Side-chain replacements in a minibinder against an HTH asnC-type domain-containing protein

The target is an HTH asnC-type domain-containing protein from Lentisphaerota.

Target sequence: MTLDPLDKKLISILNRNGRENNSDIARELSISEGTVRNRIKKLTDSGILKVSGLLNPDTVPEKQLVFLGVKIAVSKDLRNLAEKISVLEGVQAAYITTGRYDIIVEVWLNVKYGLIQFLSETLASIDGITSTESFLIMKSYNKWISQEEE

Starting binder sequence: GEVSIKYEKDGNTFSADIKLDDDEEVLIKADFNYGIIRVPIYVDMPSSEISDIELSRILNNIESNKEFFLKN

Here is the predicted structure of the unmutated complex.
């Protein structure tokens, strides 16, 4: 799917305010509301655009953001392991990287026991990981996260 | 306050050196090595530059790792 200039403008509006209504977008872009609705649906269905509410992680004192550096035993398993990690509870993102670590993982976990439980139980259930190093995030700048549990 | 703790068992280690001075500096040097798990913590900054929430998160992680080490 190729983004045209109108799609790019639409995405920019929603990045600024994800709750901008279709009539205001239509007016700004000089197109119909129907066109706005159809383009948004096409962008979201194709996985190009996601519109959601997010939290500032620094404002939730009982939870913490942690980055993990992960090394794996067999490089041919890299994609499979990253995909398995990416769907674990608490994982915000997983990245295949170059350099010292094979995979970087962002996790959003309870401050009390959440990290050690994730490392010793959840992540440990995945074969092929040879080491992990935790980077506890003291303060975030411009980071927004998704939180779905109470 | 000041805390200095070190445990070692079966090739695994836990250590924490914590110096909290309300008016001057926060110095935290903690390390947790358990099997393939490493959680290194190093904080050296003025007390005025770390919030109570930030400090509490760090101390809770150190405490949770200590409790895990002693239980396992």
């Amino acid at each position: 799917m190729t983004l045209d200039p109108l799609d790019k403008k639409l995405i920019s509006i929603l990045n600024r305010n994800g709750r901008e209504n279709n009539s205001d977008i239509a007016r700004e872009l000089s197109i119909s509301e129907g066109t706005v609705r159809n383009r948004i649906k096409k962008l979201t269905d194709s996985g190009i655009l996601k519109v959601s509410g997010l939290l500032n992680p620094d404002t939730v004192p009982e939870k913490q953001l942690v980055f993990l550096g992960v090394k794996i035993a067999v490089s041919k398993d890299l994609r499979n392991l990253a995909e398995k990690i990416s769907v674990l509870e608490g994982v915000q993102a997983a990245y295949i990287t170059t350099g010292r670590y094979d995979i970087i993982v962002e996790v959003w976990l309870n401050v009390k026991y959440g990290l050690i439980q994730f490392l010793s139980e959840t992540l440990a259930s995945i074969d092929g990981i040879t080491s992990t190093e935790s980077f506890l995030i003291m303060k975030s700048y411009n980071k927004w996260i998704s939180q779905e549990e109470e | 306050g000041e805390v200095s703790i070190k445990y070692e068992k079966d090739g695994n280690t836990f250590s924490a050196d914590i110096k909290l001075d309300d008016d001057e500096e926060v110095l935290i040097k903690a390390d947790f090595n358990y099997g393939i798990i490493r959680v290194p913590i190093y904080v050296d900054m003025p007390s005025s530059e770390i919030s109570d929430i930030e400090l509490s998160r760090i101390l809770n992680n150190i405490e949770s790792n200590k409790e895990f080490f002693l239980k396992n």

Every structure, gain, loss and neutral result described here is a computational estimate, not a measurement.

1. The replacements R38Y and R57K, made together in the starting binder, are expected to help, and this variant becomes the current lead. On binder strand 4, Y38 keeps arginine's backbone hydrogen bonds to target T132 and S134 and its contact with E133. On the binder helix, K57 still bonds to the backbone of target V60 and K63, losing a bond to target P57 but adding contact with target P61. The shorter lysine may fit this site better, although the pair does not separate the two effects.

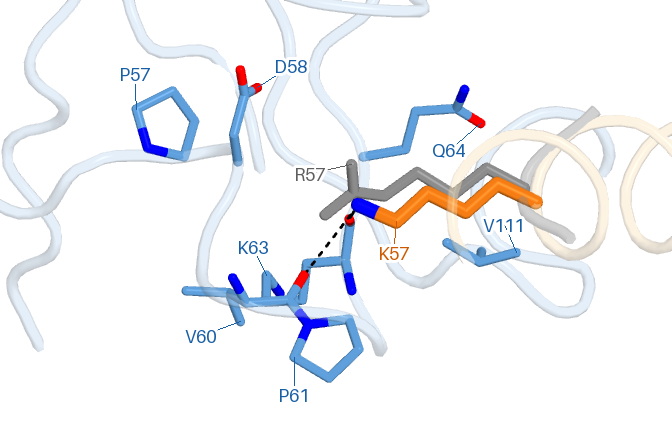
R57K beside target P57, V60, P61 and K63, with the old side chain gray, the new one orange and target residues blue. The close-ups each come from a single predicted structure, whose polar contacts are dashed; only those that persist from model to model count as bonds in the text.

2. F68L, on the binder helix, is expected to hurt. Phenylalanine lies against both I116 and S120 of a target helix, whereas leucine reaches only I116. Binder N65 gains contact with target I116, but apparently cannot make up for the broad aromatic ring.

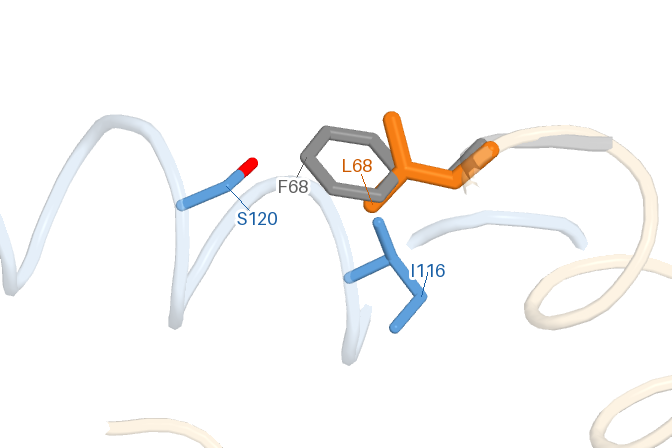
F68L with target I116 and S120.

3. Combining Y38R with N65L is expected to make little difference, so the current lead stays. R38 preserves its strand contacts, and L65 on the helix rests against target I116, which asparagine only grazes. That hydrophobic gain may be offset elsewhere: binder I36 loses its backbone bond to target T132, and binder I37 loses contact with target S120.

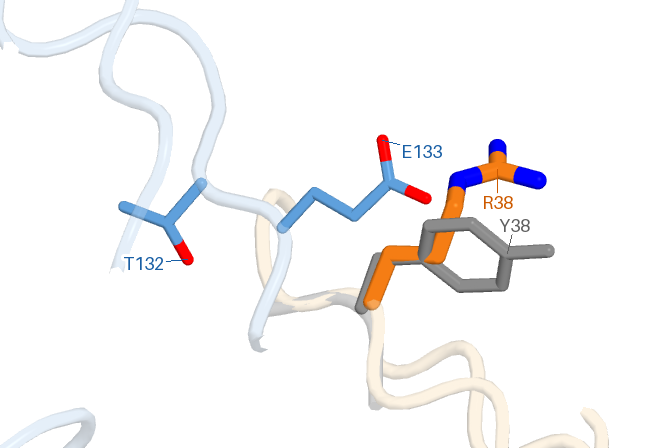
Y38R next to target T132 and E133.

4. F32D, on binder strand 3, is expected to hurt badly. F32 covers target I116, while the variant cannot be placed reliably on the target. A likely reason is that a short, charged aspartate is costly to bury against a hydrophobic side chain.

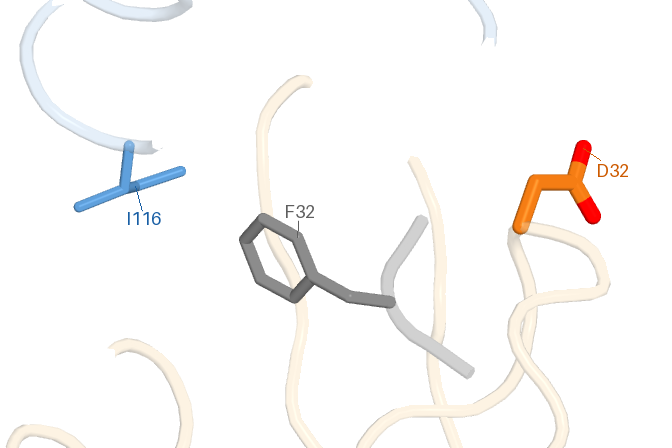
F32D near target I116, with the variant overlaid on the current lead's pose.

5. The pair I41M and K57W is expected to hurt severely. On strand 4, M41 barely reaches target L136, against which isoleucine sits. W57 trades lysine's hydrogen bonds to the backbone of target V60 and K63 for new packing against target Q64, L136 and M138. The added bulk seems a poor substitute for those bonds, but either replacement could be responsible.

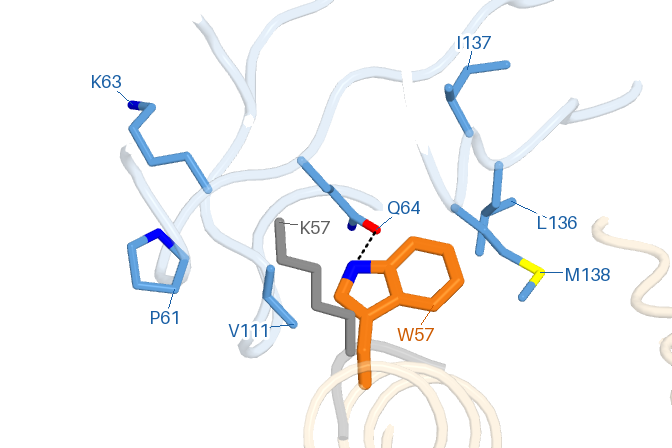
K57W among target P61, K63, Q64, V111, L136 and M138.

6. With N61T and N65L, both on the helix, the expected effect is neutral, and neither is kept. Like asparagine, T61 bonds to target Q64 and touches target L136, while L65 again meets target I116. Binder S64 shifts its hydrogen bond from the backbone of target Y113 to that of K112, and binder I36 loses its bond to target T132. Neither variant containing L65 shows a net benefit.

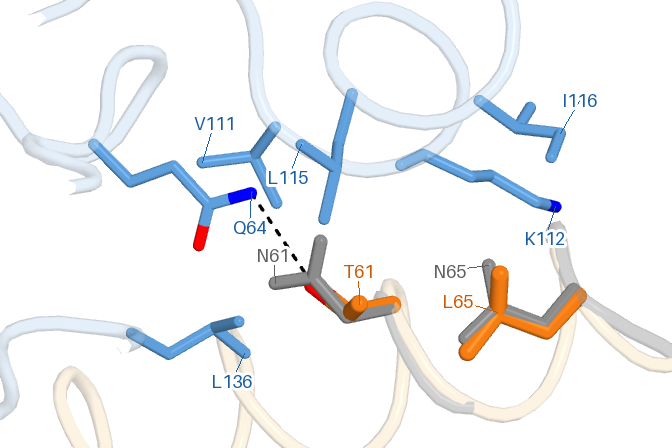
N61T and N65L with target Q64, K112, I116 and L136.

7. I37H on strand 4 and E67I on the helix are together expected to hurt greatly. In the current lead, I37 contacts target L119 and S120, and E67 both touches and hydrogen-bonds to target Y113. An isoleucine side chain cannot form that bond. The variant has no dependable bound model, however, so its contacts cannot show which replacement is at fault.

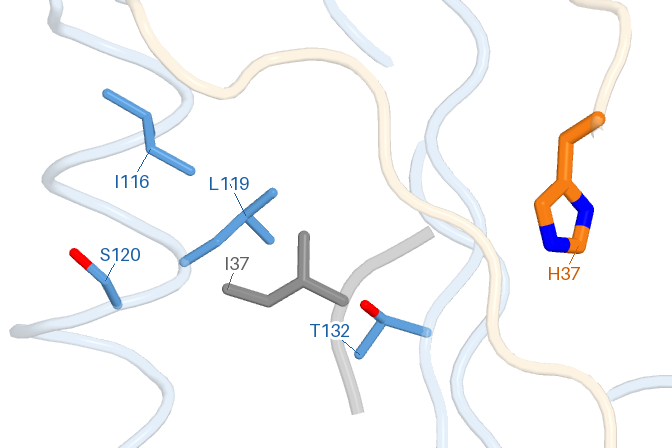
I37H near target L119, S120 and T132, with the variant superimposed on the current lead's pose.

8. The helix replacements N60T and S64D are expected to help, and both enter the current lead. T60 retains asparagine's contacts with target V111 and K112. D64 keeps serine's packing and hydrogen bond at target Y113 and adds a salt bridge to target K112, although binder E67 no longer packs against Y113. The new charge pair is a plausible contributor, but its effect is not isolated here.

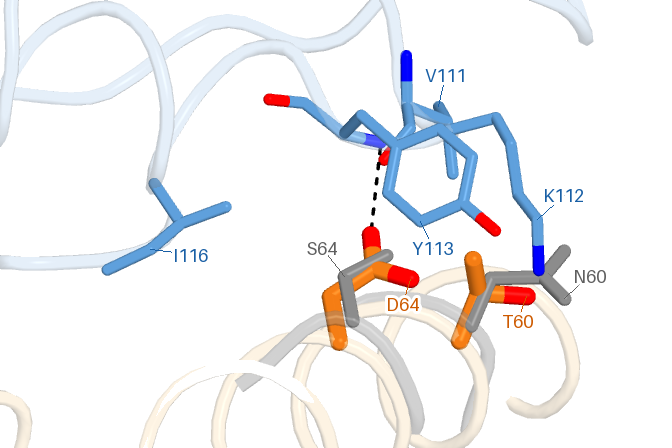
S64D and N60T facing target V111, K112 and Y113.

9. I37H alone is expected to help, and it is carried forward. Histidine keeps the contact with target L119, gives up S120, and forms hydrogen bonds to the L119 backbone and to target T132, which it also lies against. Binder V39 gains contact with target L115, while the backbone bond from binder I36 to target T132 drops out in this comparison. A ring that both packs and bonds seems to suit this partly polar site. The result points to E67I as the liability in variant 7, though the backgrounds differ.

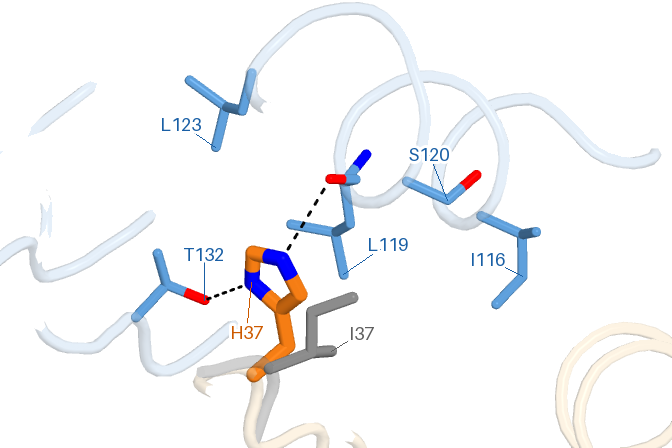
I37H among target L119, S120, L123 and T132.

10. V43L, on strand 4, is expected to hurt substantially. Both side chains touch target M138, so the local contacts do not explain so large a loss. Farther away, binder H37 loses packing with target T132 and binder F68 with target S120, while binder D64 gains some with target K112. The longer leucine may shift how the whole binder sits.

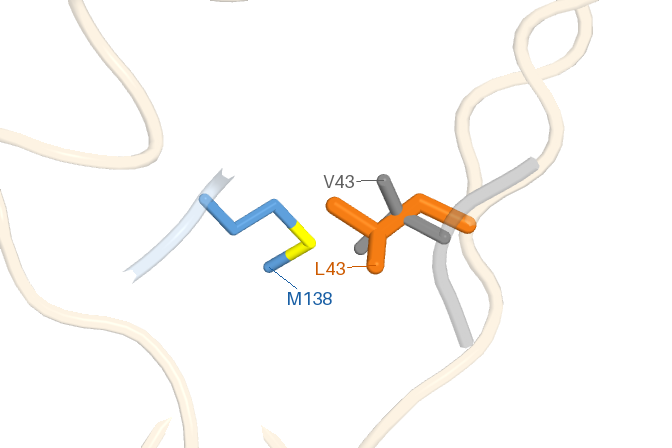
V43L against target M138.

11. A variant carrying H37F and D64S is expected to hurt binding. F37 lies against target L119 and S120 but cannot supply histidine's hydrogen bonds. S64 holds on to target Y113 while giving up the salt bridge to K112. Each replacement removes a polar interaction, so this pair alone cannot assign the cost.

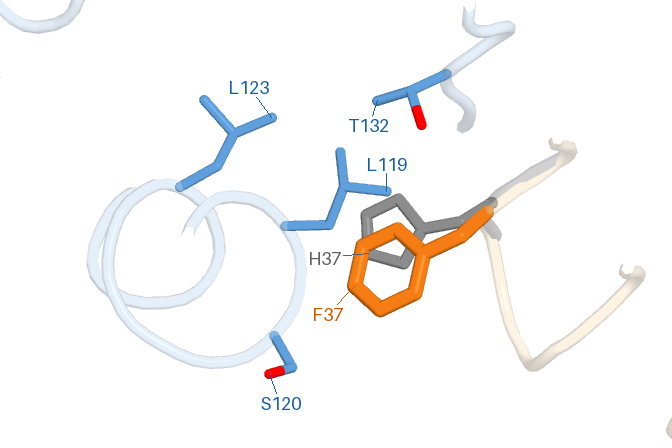
H37F with target L119, S120 and T132.

12. Together, I36S and H37N are expected to hurt. In the loop before strand 4, S36 makes a backbone bond to target T132 but lacks isoleucine's packing across target I129, T130 and S131. N37 still touches target L119 and bonds to T132, but loses the bond to the L119 backbone and the packing against T132. Both smaller side chains probably leave the site less well filled.

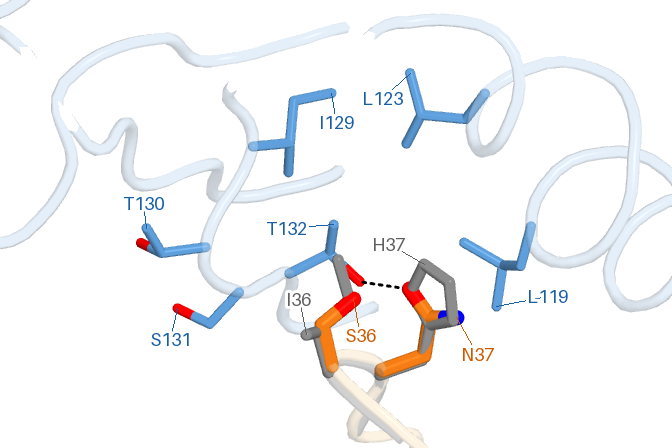
I36S and H37N beside target L119, I129, T130, S131 and T132.

13. E54A, on the helix, is expected to hurt sharply. Glutamate forms a salt bridge with target K139, whereas alanine only brushes target M138. Binder I41 also loses contact with target L136, and binder N61 loses its bond to target Q64. These wider losses suggest that the charge pair helps hold this end of the interface in place.

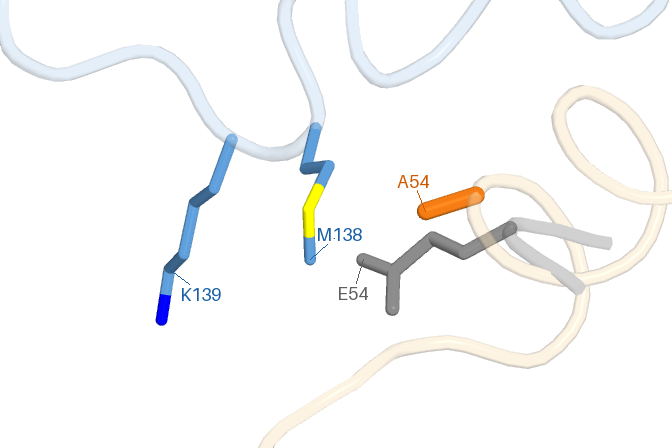
E54A near target M138 and K139.

14. Pairing F32I with I36S is expected to hurt. I32 has no lasting contact with the target, where phenylalanine covers I116. S36 keeps target S131 and the backbone bond to T132 but loses I129 and T130, and binder F68 slips off target S120. Hydrophobicity without sufficient reach may be inadequate at position 32, though I36S could also account for the decline.

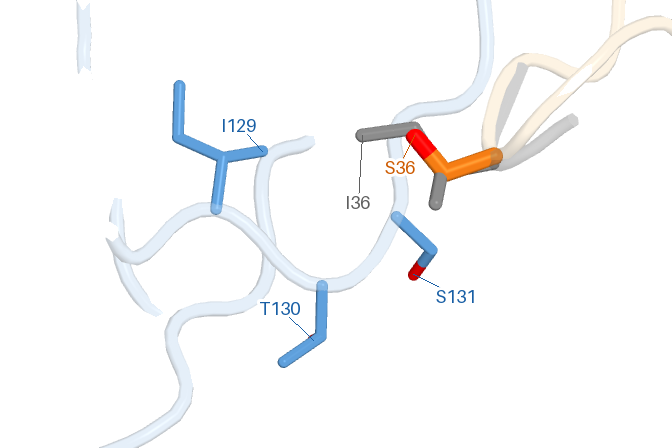
I36S alongside target I129, T130 and S131.

15. The double replacement H37G and D64G is expected to hurt a great deal. Without side chains, G37 scarcely meets target L119 and T132, and G64 scarcely meets target K112 and Y113. Binder I36 shifts toward target L123 and binder E67 picks up a salt bridge to target K112, but binder E54 loses its bridge to target K139. Glycine may also loosen the strand and helix that present these residues.

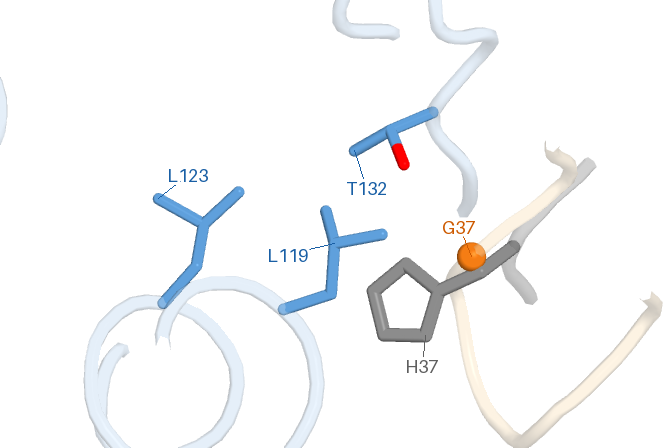
H37G with target L119, L123 and T132.

16. On its own, D64S is expected neither to help nor to hurt, and the current lead keeps D64. Serine loses the salt bridge to target K112 but still touches target Y113 and bonds to its backbone. The bridge therefore appears dispensable in this background. This implicates H37F in variant 11 and cautions against crediting aspartate alone for variant 8.

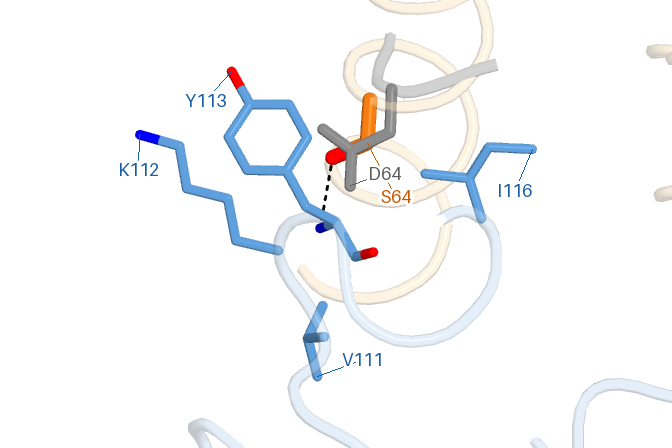
D64S beside target K112 and Y113.

17. D64E with F68H is expected to hurt. E64 retains the negative charge and touches target Y113, yet makes neither the bond to its backbone nor the bridge to K112, perhaps because it is too long. H68, like leucine in variant 2, contacts target I116 but misses S120. Binder H37 and T60 also lose packing against target T132 and K112, respectively. Either replacement may contribute.

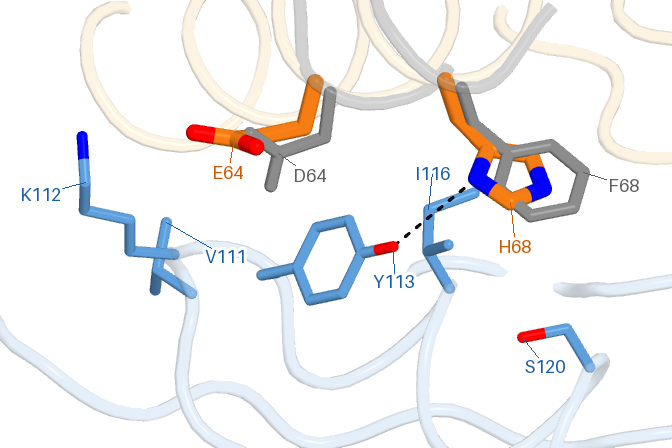
D64E and F68H with target K112, Y113, I116 and S120.

18. Y38R alone is expected to leave binding about the same, so Y38 stays. Arginine loses the contact with target E133 but preserves the backbone bonds to target T132 and S134. Strand pairing seems to matter more here than the choice between these side chains, which makes R57K the likelier source of the gain in variant 1.

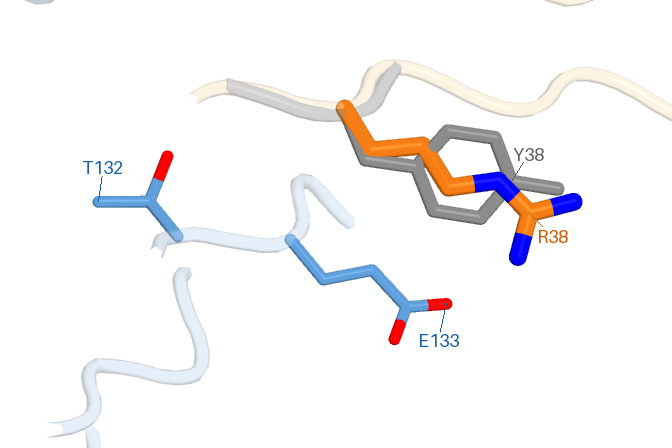
Y38R alongside target T132 and E133.

19. P40Y on strand 4 and T60W on the helix are jointly expected to hurt severely. Proline rests against target E133, while tyrosine only grazes target S134. W60 keeps threonine's contacts with target V111 and K112, but binder F32 loses target I116. One or both large rings may keep the binder from seating closely.

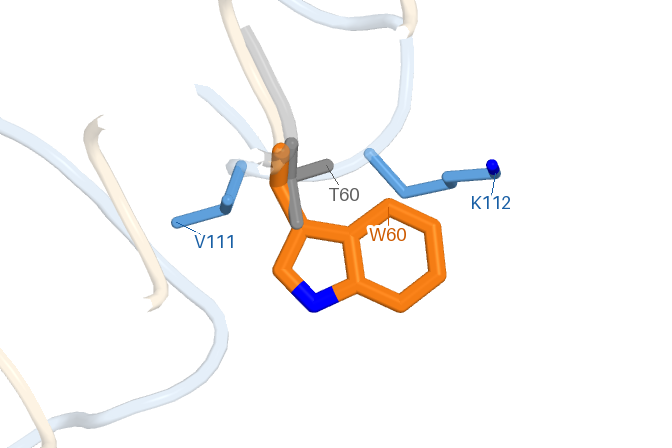
T60W next to target V111 and K112.

The best design overall is variant 9, which carries I37H, R38Y, R57K, N60T and S64D. It is predicted to be a large improvement on the starting binder, and its interface is modelled with confidence.

Final binder sequence: GEVSIKYEKDGNTFSADIKLDDDEEVLIKADFNYGIHYVPIYVDMPSSEISDIELSKILTNIEDNKEFFLKN

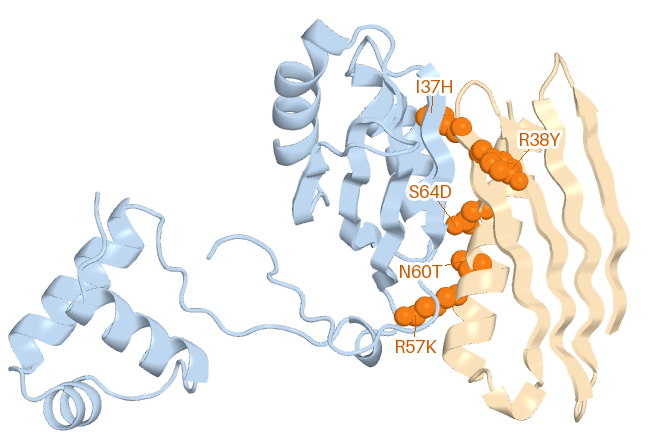
The final complex, with the target pale blue, the binder pale orange and the side chains that differ from the start as orange spheres.

The predictions favor a binder that pairs a strand with target T132 and S134 and lays a helix alongside it. Binder position 38 supplies backbone bonds and accepts tyrosine or arginine. Position 37 does best with histidine, which combines packing with hydrogen bonds to target L119 and T132. The favored hydrophobic contacts come from binder F32 and F68 over target I116, binder I36 across target I129 to S131, binder I41 against target L136, and a compact binder V43 against target M138.

On the binder helix, the predictions favor glutamate at 54 to pair with target K139 and lysine at 57 to bond to the backbone of target V60 and K63. Small polar residues suit the middle: threonine at 60, asparagine or threonine at 61, and aspartate or serine at 64. Binder E67, which bonds to target Y113, is probably worth retaining. The clearest replacements to avoid are aspartate at 32, leucine at 43 or 68, and alanine at 54. Paired replacements argue, less directly, against serine at 36, glycine at 37 and 64, and bulky aromatic residues at 40, 57 and 60.